Researcher: The target is a DUF1559 domain-containing protein from a Lentisphaerota bacterium.

Target sequence: MLLPALSAARERARSASCINKLKQIGVAEMMYSTTNKDLIAVDVQKNYDIANTVTNGNLMTSNYPAFILVEGGYFGVDRPTSTIETQEQCERFYKCPSDTSNFTATTISYNYYVWKKAHSGWGTPEVAARFIIGRDNPGAMTWADCIWTTAPNHAVGANLLHLGGHVRGINSKPSDTVALAWGDRYRKVLDDISY

Starting binder: GPEQVDSMNIEEIKKVVNGIAYQYFFTGKSAVELFSIPELEIHLEILQRAHARIDDSHAELKNLAKMAIDSAALSIEYKKSQ

Folding the sequences together gives this model.
Amino acid sequence: MLLPALSAARERARSASCINKLKQIGVAEMMYSTTNKDLIAVDVQKNYDIANTVTNGNLMTSNYPAFILVEGGYFGVDRPTSTIETQEQCERFYKCPSDTSNFTATTISYNYYVWKKAHSGWGTPEVAARFIIGRDNPGAMTWADCIWTTAPNHAVGANLLHLGGHVRGINSKPSDTVALAWGDRYRKVLDDISY
Amino acid sequence: GPEQVDSMNIEEIKKVVNGIAYQYFFTGKSAVELFSIPELEIHLEILQRAHARIDDSHAELKNLAKMAIDSAALSIEYKKSQ
């Protein structure tokens, strides 16, 4: 009895830490937007990006959203000047304490979700854009715990950051939603939007 | 067969990974809807072999392969549980 209760309390503490990290990411995106035409961090060459890649090992050529936020000092710390410092800051800001396998030298514990226009390729209604703060729906999800993997950050549930800056939890296991077409995952599970 | 991946160069691997990933992520349908368990098992073996051959200089491709591996594995698990 005591061991299961202690294990549950530790998992709740780890989930609270992931919520706080997503809140910090939301603040970093807001800081970025104030000097970047209200945009969230984005690879300017992509119309659409869903990944948890942070670098290809080259600080000067990485254009991933997570790299942009760290490299630009948008978390309120000095900009990294080496791969080692980049990895240290990524661990500080992007590593979920419940994560066992999604955080590596080139990937982080959270997925980012950005696209510049409402997406019609996933059926109707179109899945809302998530790119410009103030223009796009604040309920559009922009960052999340890794969910649809064999080793999700949390065995049940995930924490979701939205364009407006709020974080909310969902209670789904990956198996509860893996059969949904991708448009329905956004419309029914991930976005805080009445489609 | 999937063992043919072991002799592919990086451009051939990219075509294979992108081909499967397109089916999983960019058609608007789930892998569960599109493929049978035997088909997903073939995809999974192909993707695992491909992923093992991609180094960090192709981090985006390596990550795409990992995402596709996870989708195949979860889809198989889901279909077996039905």

Modeller: All structures and binding effects here are predictions, with no binder made or tested.

Researcher: What does Gly28Phe/Leu74Asn do to the starting binder? Gly28 grazes target Gly121, Trp122, Ala181 and Trp182, while Leu74 packs against target Trp148, Thr149, Thr150 and Pro174.

Modeller: Predicted affinity decreases sharply, and no reliable pose emerges. Phenylalanine may crowd the binder's loop, or polar asparagine may cover Leu74's patch poorly.

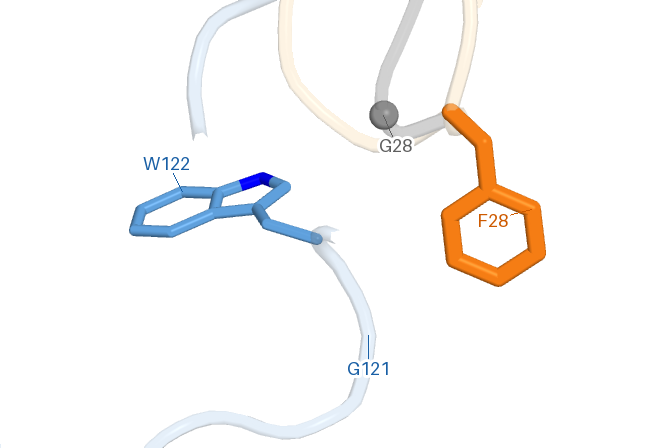
Gly28Phe overlaid on the earlier pose near target Gly121 and Trp122, with the old side chain gray, the new orange and target residues blue. Dashes in these pictures mark polar contacts in a single prediction; the text counts only contacts that most of the models share.

Researcher: And Phe26Glu/Thr27Lys? In that loop, Phe26 rests on target Tyr48 and Thr27 brushes target Gly121.

Modeller: Computed binding goes up, making this the working design. Glu26 only skims target Trp122 and Lys27 still brushes Gly121, so the contacts don't explain the gain.

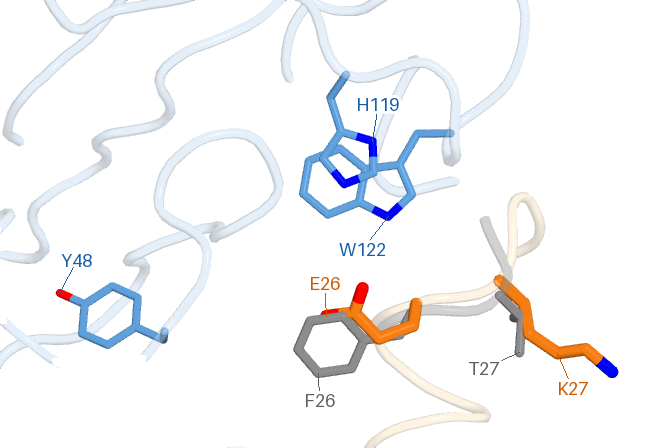
Phe26Glu/Thr27Lys with target Tyr48, His119 and Trp122.

Researcher: What about Lys29Arg/Lys66Tyr? Lys29 lightly touches target Ala181, and Lys66, on the binder's fourth helix, grazes target Thr149.

Modeller: It underperforms badly in silico. Arg29 keeps the light contact, and Tyr66 hydrogen-bonds to target Asn102. Arginine preserves the charge, so the rigid, uncharged tyrosine is the likelier problem.

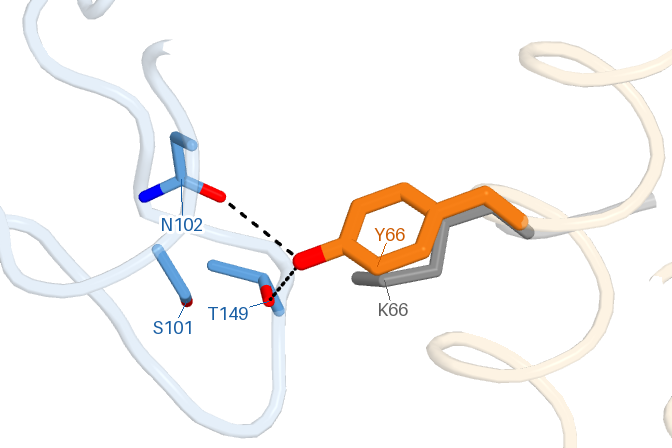
Lys66Tyr with target Ser101, Asn102 and Thr149.

Researcher: Ser57Lys/Ser71Glu replaces a loop serine and a fourth-helix serine, neither in steady contact with the target. How does it fare?

Modeller: Predicted affinity increases, and both swaps join the working design. Glu71 forms a salt bridge with target Arg185, the probable source of the gain, since Lys57 makes no lasting contact. Binder Leu74 also reaches target Val178, while binder Tyr24 loses its backbone hydrogen bond to target Trp182.

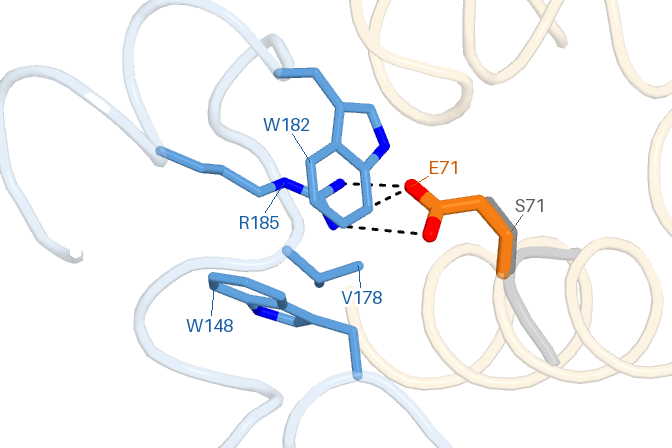
Ser71Glu with target Trp148, Val178, Trp182 and Arg185.

Researcher: How about Glu60Pro/Lys66Met? Glu60 skims target Tyr64, and Lys66 now hydrogen-bonds to target Asn102 and Thr149.

Modeller: Predicted affinity is lower. Pro60 packs against Tyr64, but Met66 has no stable contact. Losing lysine's hydrogen-bonding amine plausibly hurts, though proline could also disturb the helix.

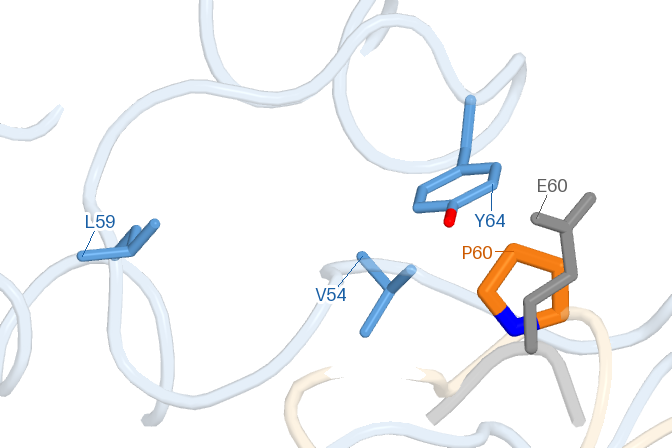
Glu60Pro with target Val54, Leu59 and Tyr64.

Researcher: Take Ser30Asp/Glu71Asp. Ser30, in a loop, sits against target Ala179 and hydrogen-bonds to its backbone, while Glu71 pairs with target Arg185.

Modeller: Computed binding goes down steeply. Asp71 keeps the salt bridge, and binder Met67 gains packing on target Trp182. Asp30 lies against target Ala179 and Leu180 without the hydrogen bond, perhaps because a carboxylate cannot donate one as serine's hydroxyl can.

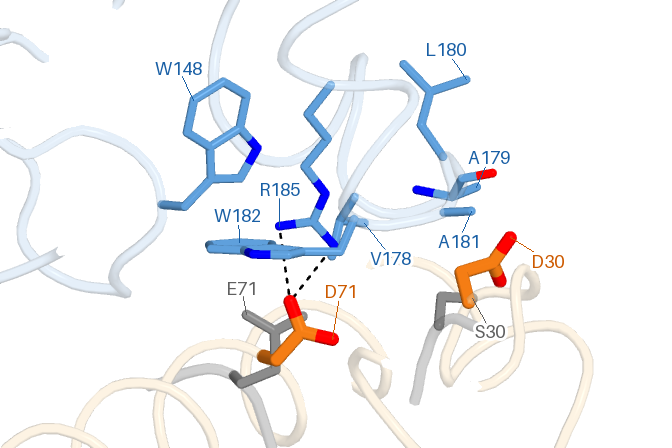
Ser30Asp/Glu71Asp with target Trp148, Val178 through Trp182, and Arg185.

Researcher: And Glu60Ser/Glu71Asp, replacing the glutamates that graze target Tyr64 and bridge to target Arg185?

Modeller: This variant underperforms in silico. Ser60 hydrogen-bonds to Tyr64, but Asp71 merely brushes target Val178, Trp182 and Arg185. Being shorter, aspartate seems to hold the bridge less dependably.

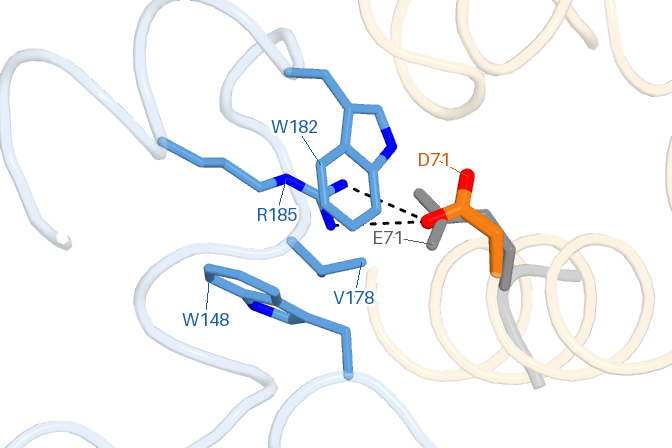
Glu71Asp with target Trp148, Val178, Trp182 and Arg185.

Researcher: What happens with Ser30Leu/Asp70Asn? Ser30 bonds to the backbone of target Ala179. Asp70, on the fourth helix, packs on target Thr149 and hydrogen-bonds to it and the Thr150 backbone.

Modeller: Predicted affinity is much lower, despite added contacts. Leu30 covers target Ala179, Leu180 and Ala181, and Asn70 hydrogen-bonds to target Trp148, Thr149 and Thr150. Binder Leu74 and Glu77 also reach target Ser175. Serine's lost hydrogen bond is again a suspect, though never the only change.

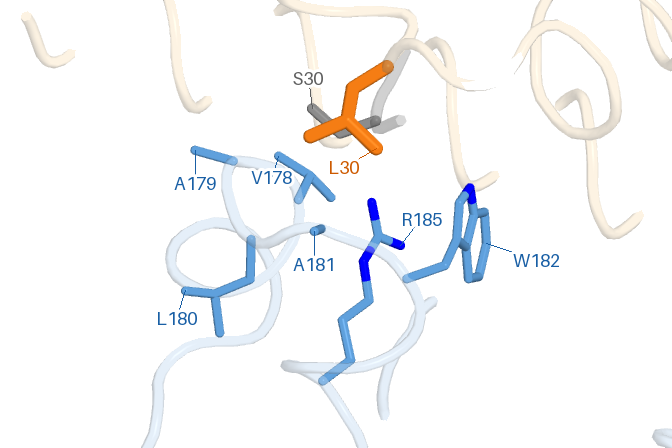
Ser30Leu with target Val178 through Trp182, and Arg185.

Researcher: Consider Ala73Val/Leu74Lys. Ala73 just touches target Thr150, while Leu74 lies across target Trp148, Thr149, Thr150, Pro174 and Val178.

Modeller: Computed binding goes down heavily, leaving no trustworthy pose. Lysine would bring charge into a largely nonpolar patch, and branched valine may suit the helix less than alanine.

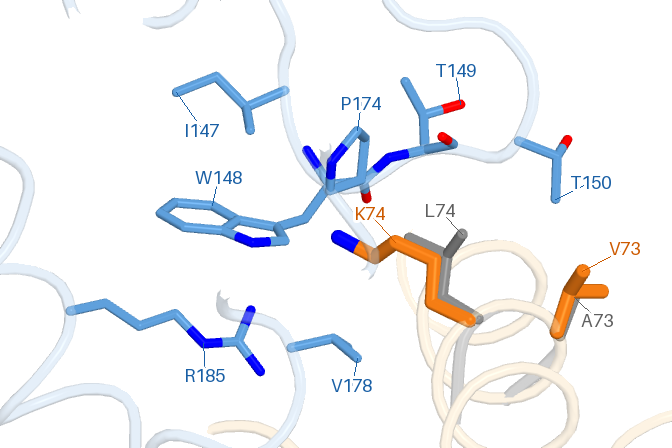
Ala73Val/Leu74Lys overlaid on the earlier pose near target Ile147 through Thr150, Pro174, Val178 and Arg185.

Researcher: What of Val32Lys/Lys66Tyr? Val32, in a loop, rests on target Ala179, and Lys66 bonds to target Asn102 and Thr149.

Modeller: There is a large decrease in predicted affinity, and the pose is uncertain. Tyr66 again accompanies a steep loss, although replacing valine's nonpolar contact with a charge could contribute.

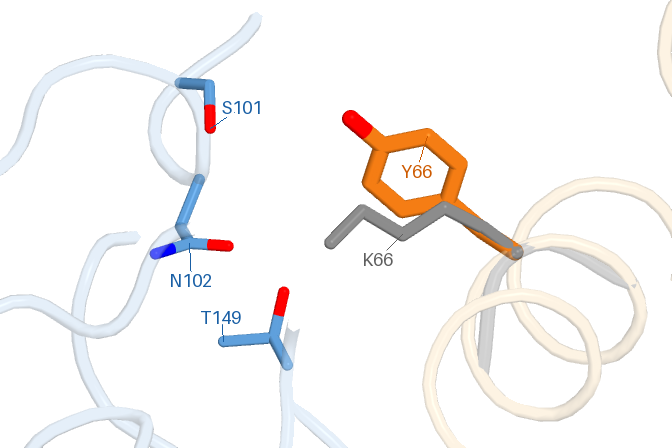
Lys66Tyr overlaid on the earlier pose near target Ser101, Asn102 and Thr149.

Researcher: And Gln23Glu/Glu26Phe? Gln23, on the second helix, has no steady target contact, and Glu26 skims target Trp122.

Modeller: Computed binding is about the same, so the working design stays. Glu23 makes no lasting contact either. Phe26 settles on target Ala51 and Asn52, apparently without net benefit.

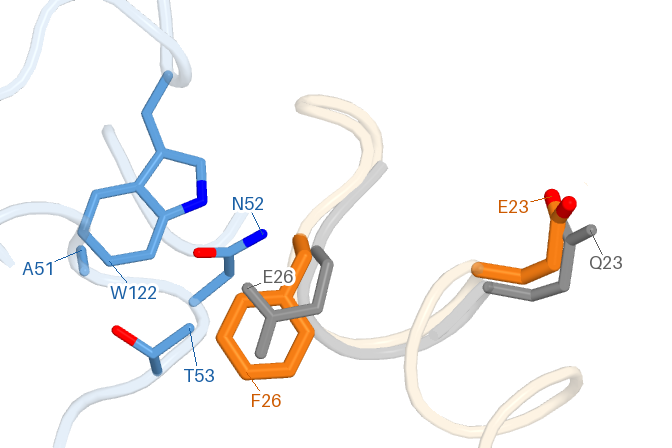
Gln23Glu/Glu26Phe with target Ala51, Asn52, Thr53 and Trp122.

Researcher: How does Glu26Met/Asp70Gly do? Glu26 brushes target Trp122, and Asp70 hydrogen-bonds to target Thr149 and Thr150.

Modeller: Predicted affinity barely moves, and neither swap is kept. Met26 packs on Trp122, while Gly70 only grazes target Trp148, Thr149 and Thr150. Binder Lys66 gains a bond to the backbone of target Ser101, and Leu74 slips off Thr150. Either Asp70 is dispensable or the gains offset its loss.

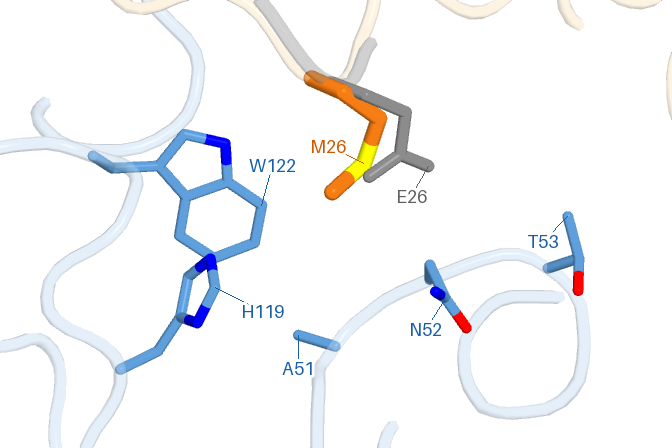
Glu26Met with target Ala51, Asn52, Thr53, His119 and Trp122.

Researcher: What about Leu64Glu/Leu74Arg? The binder's Leu64 has no regular target contact, whereas Leu74 covers the patch around target Trp148 and Val178.

Modeller: Predicted affinity decreases. Glu64 also lacks steady contact. Arg74 packs on target Trp148, Thr149 and Val178, but sits near target Arg185, where like charges probably repel. Binder Asp70 loses its bond to Thr149, though binder Asn63 and Met67 gain contacts.

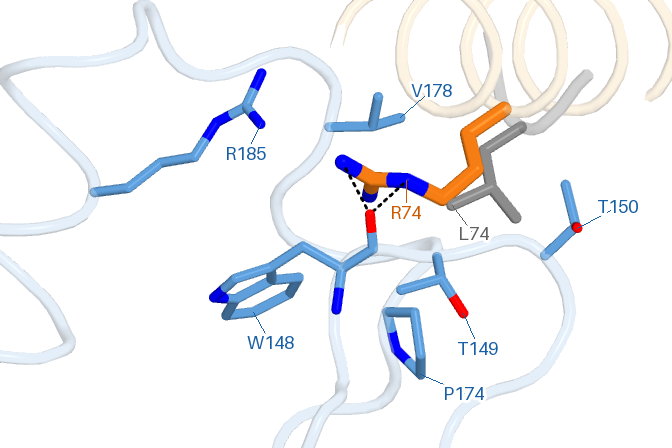
Leu74Arg with target Trp148, Thr149, Thr150, Pro174, Val178 and Arg185.

Researcher: And Glu71Gln/Ala73Trp? Glu71 makes the salt bridge to target Arg185, and Ala73 grazes target Thr150.

Modeller: Computed binding goes down. Gln71 hydrogen-bonds to Arg185, and binder Tyr24 regains its bond to target Trp182. Trp73 packs on Thr150, which Leu74 leaves. A neutral amide is likely a weaker partner for arginine, but tryptophan's bulk may share the blame.

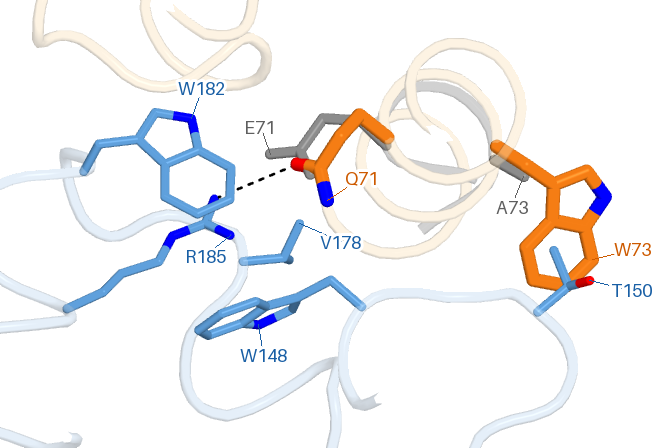
Glu71Gln/Ala73Trp with target Trp148, Thr150, Val178, Trp182 and Arg185.

Researcher: What does Glu26Phe/Gly28Pro do? Both residues lightly touch target Trp122, and Gly28 also brushes target Ala181.

Modeller: It outperforms the working design in silico and replaces it. Phe26 now packs on Trp122, and Pro28 skims target Gly121, Trp122, Gly123 and Ala181, although binder Leu74 loses target Pro174 and Val178. Phe26 brought no gain alongside Glu23, so proline may help by stiffening the loop and positioning the ring.

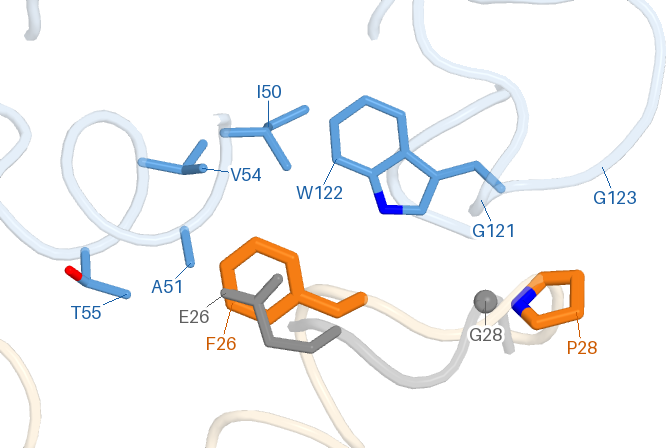
Glu26Phe/Gly28Pro with target Ile50, Ala51, Val54, Thr55, Gly121, Trp122 and Gly123.

Researcher: Which design is best overall?

Modeller: That one, which carries Thr27Lys/Gly28Pro/Ser57Lys/Ser71Glu, with Phe26 restored. Its modelled interface is confident, and its predicted affinity is far higher than the starting binder's.

Final binder: GPEQVDSMNIEEIKKVVNGIAYQYFFKPKSAVELFSIPELEIHLEILQRAHARIDDKHAELKNLAKMAIDEAALSIEYKKSQ

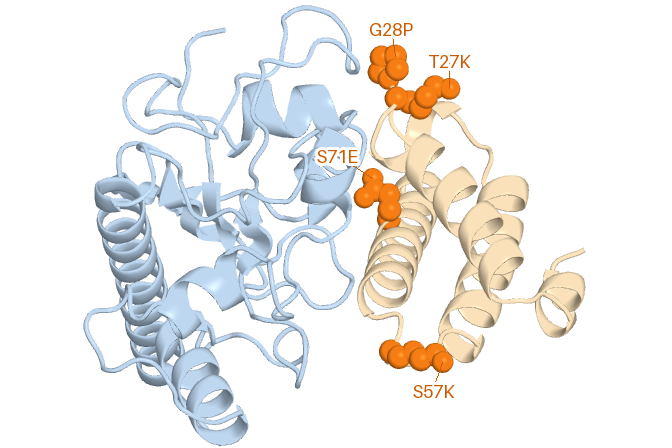
The final complex, with the target pale blue, the binder pale orange and side chains differing from the start as orange spheres.

Researcher: What does this target want from a binder?

Modeller: On the fourth helix, the predictions favor glutamate at 71, long and charged enough to pair with target Arg185 while hydrogen-bonding to target Trp182. Beside it they favor leucine at 74 against target Trp148, Thr149 and Thr150, and lysine at 66. Tyr78 covers target Val178 and Ala179. Asp70 bonds to Thr149 but may be replaceable.

Around the binder's loop, they favor Phe25 against target Trp182, and Phe26 on target Trp122 with proline at 28. Small, hydrogen-bonding Ser30 and nonpolar Val32 meet target Ala179.

They disfavor polar or positive side chains at 74, shorter or neutral ones at 71, aspartate or leucine at 30, and tyrosine or methionine at 66. Since every variant pairs its swaps, these preferences remain inferences.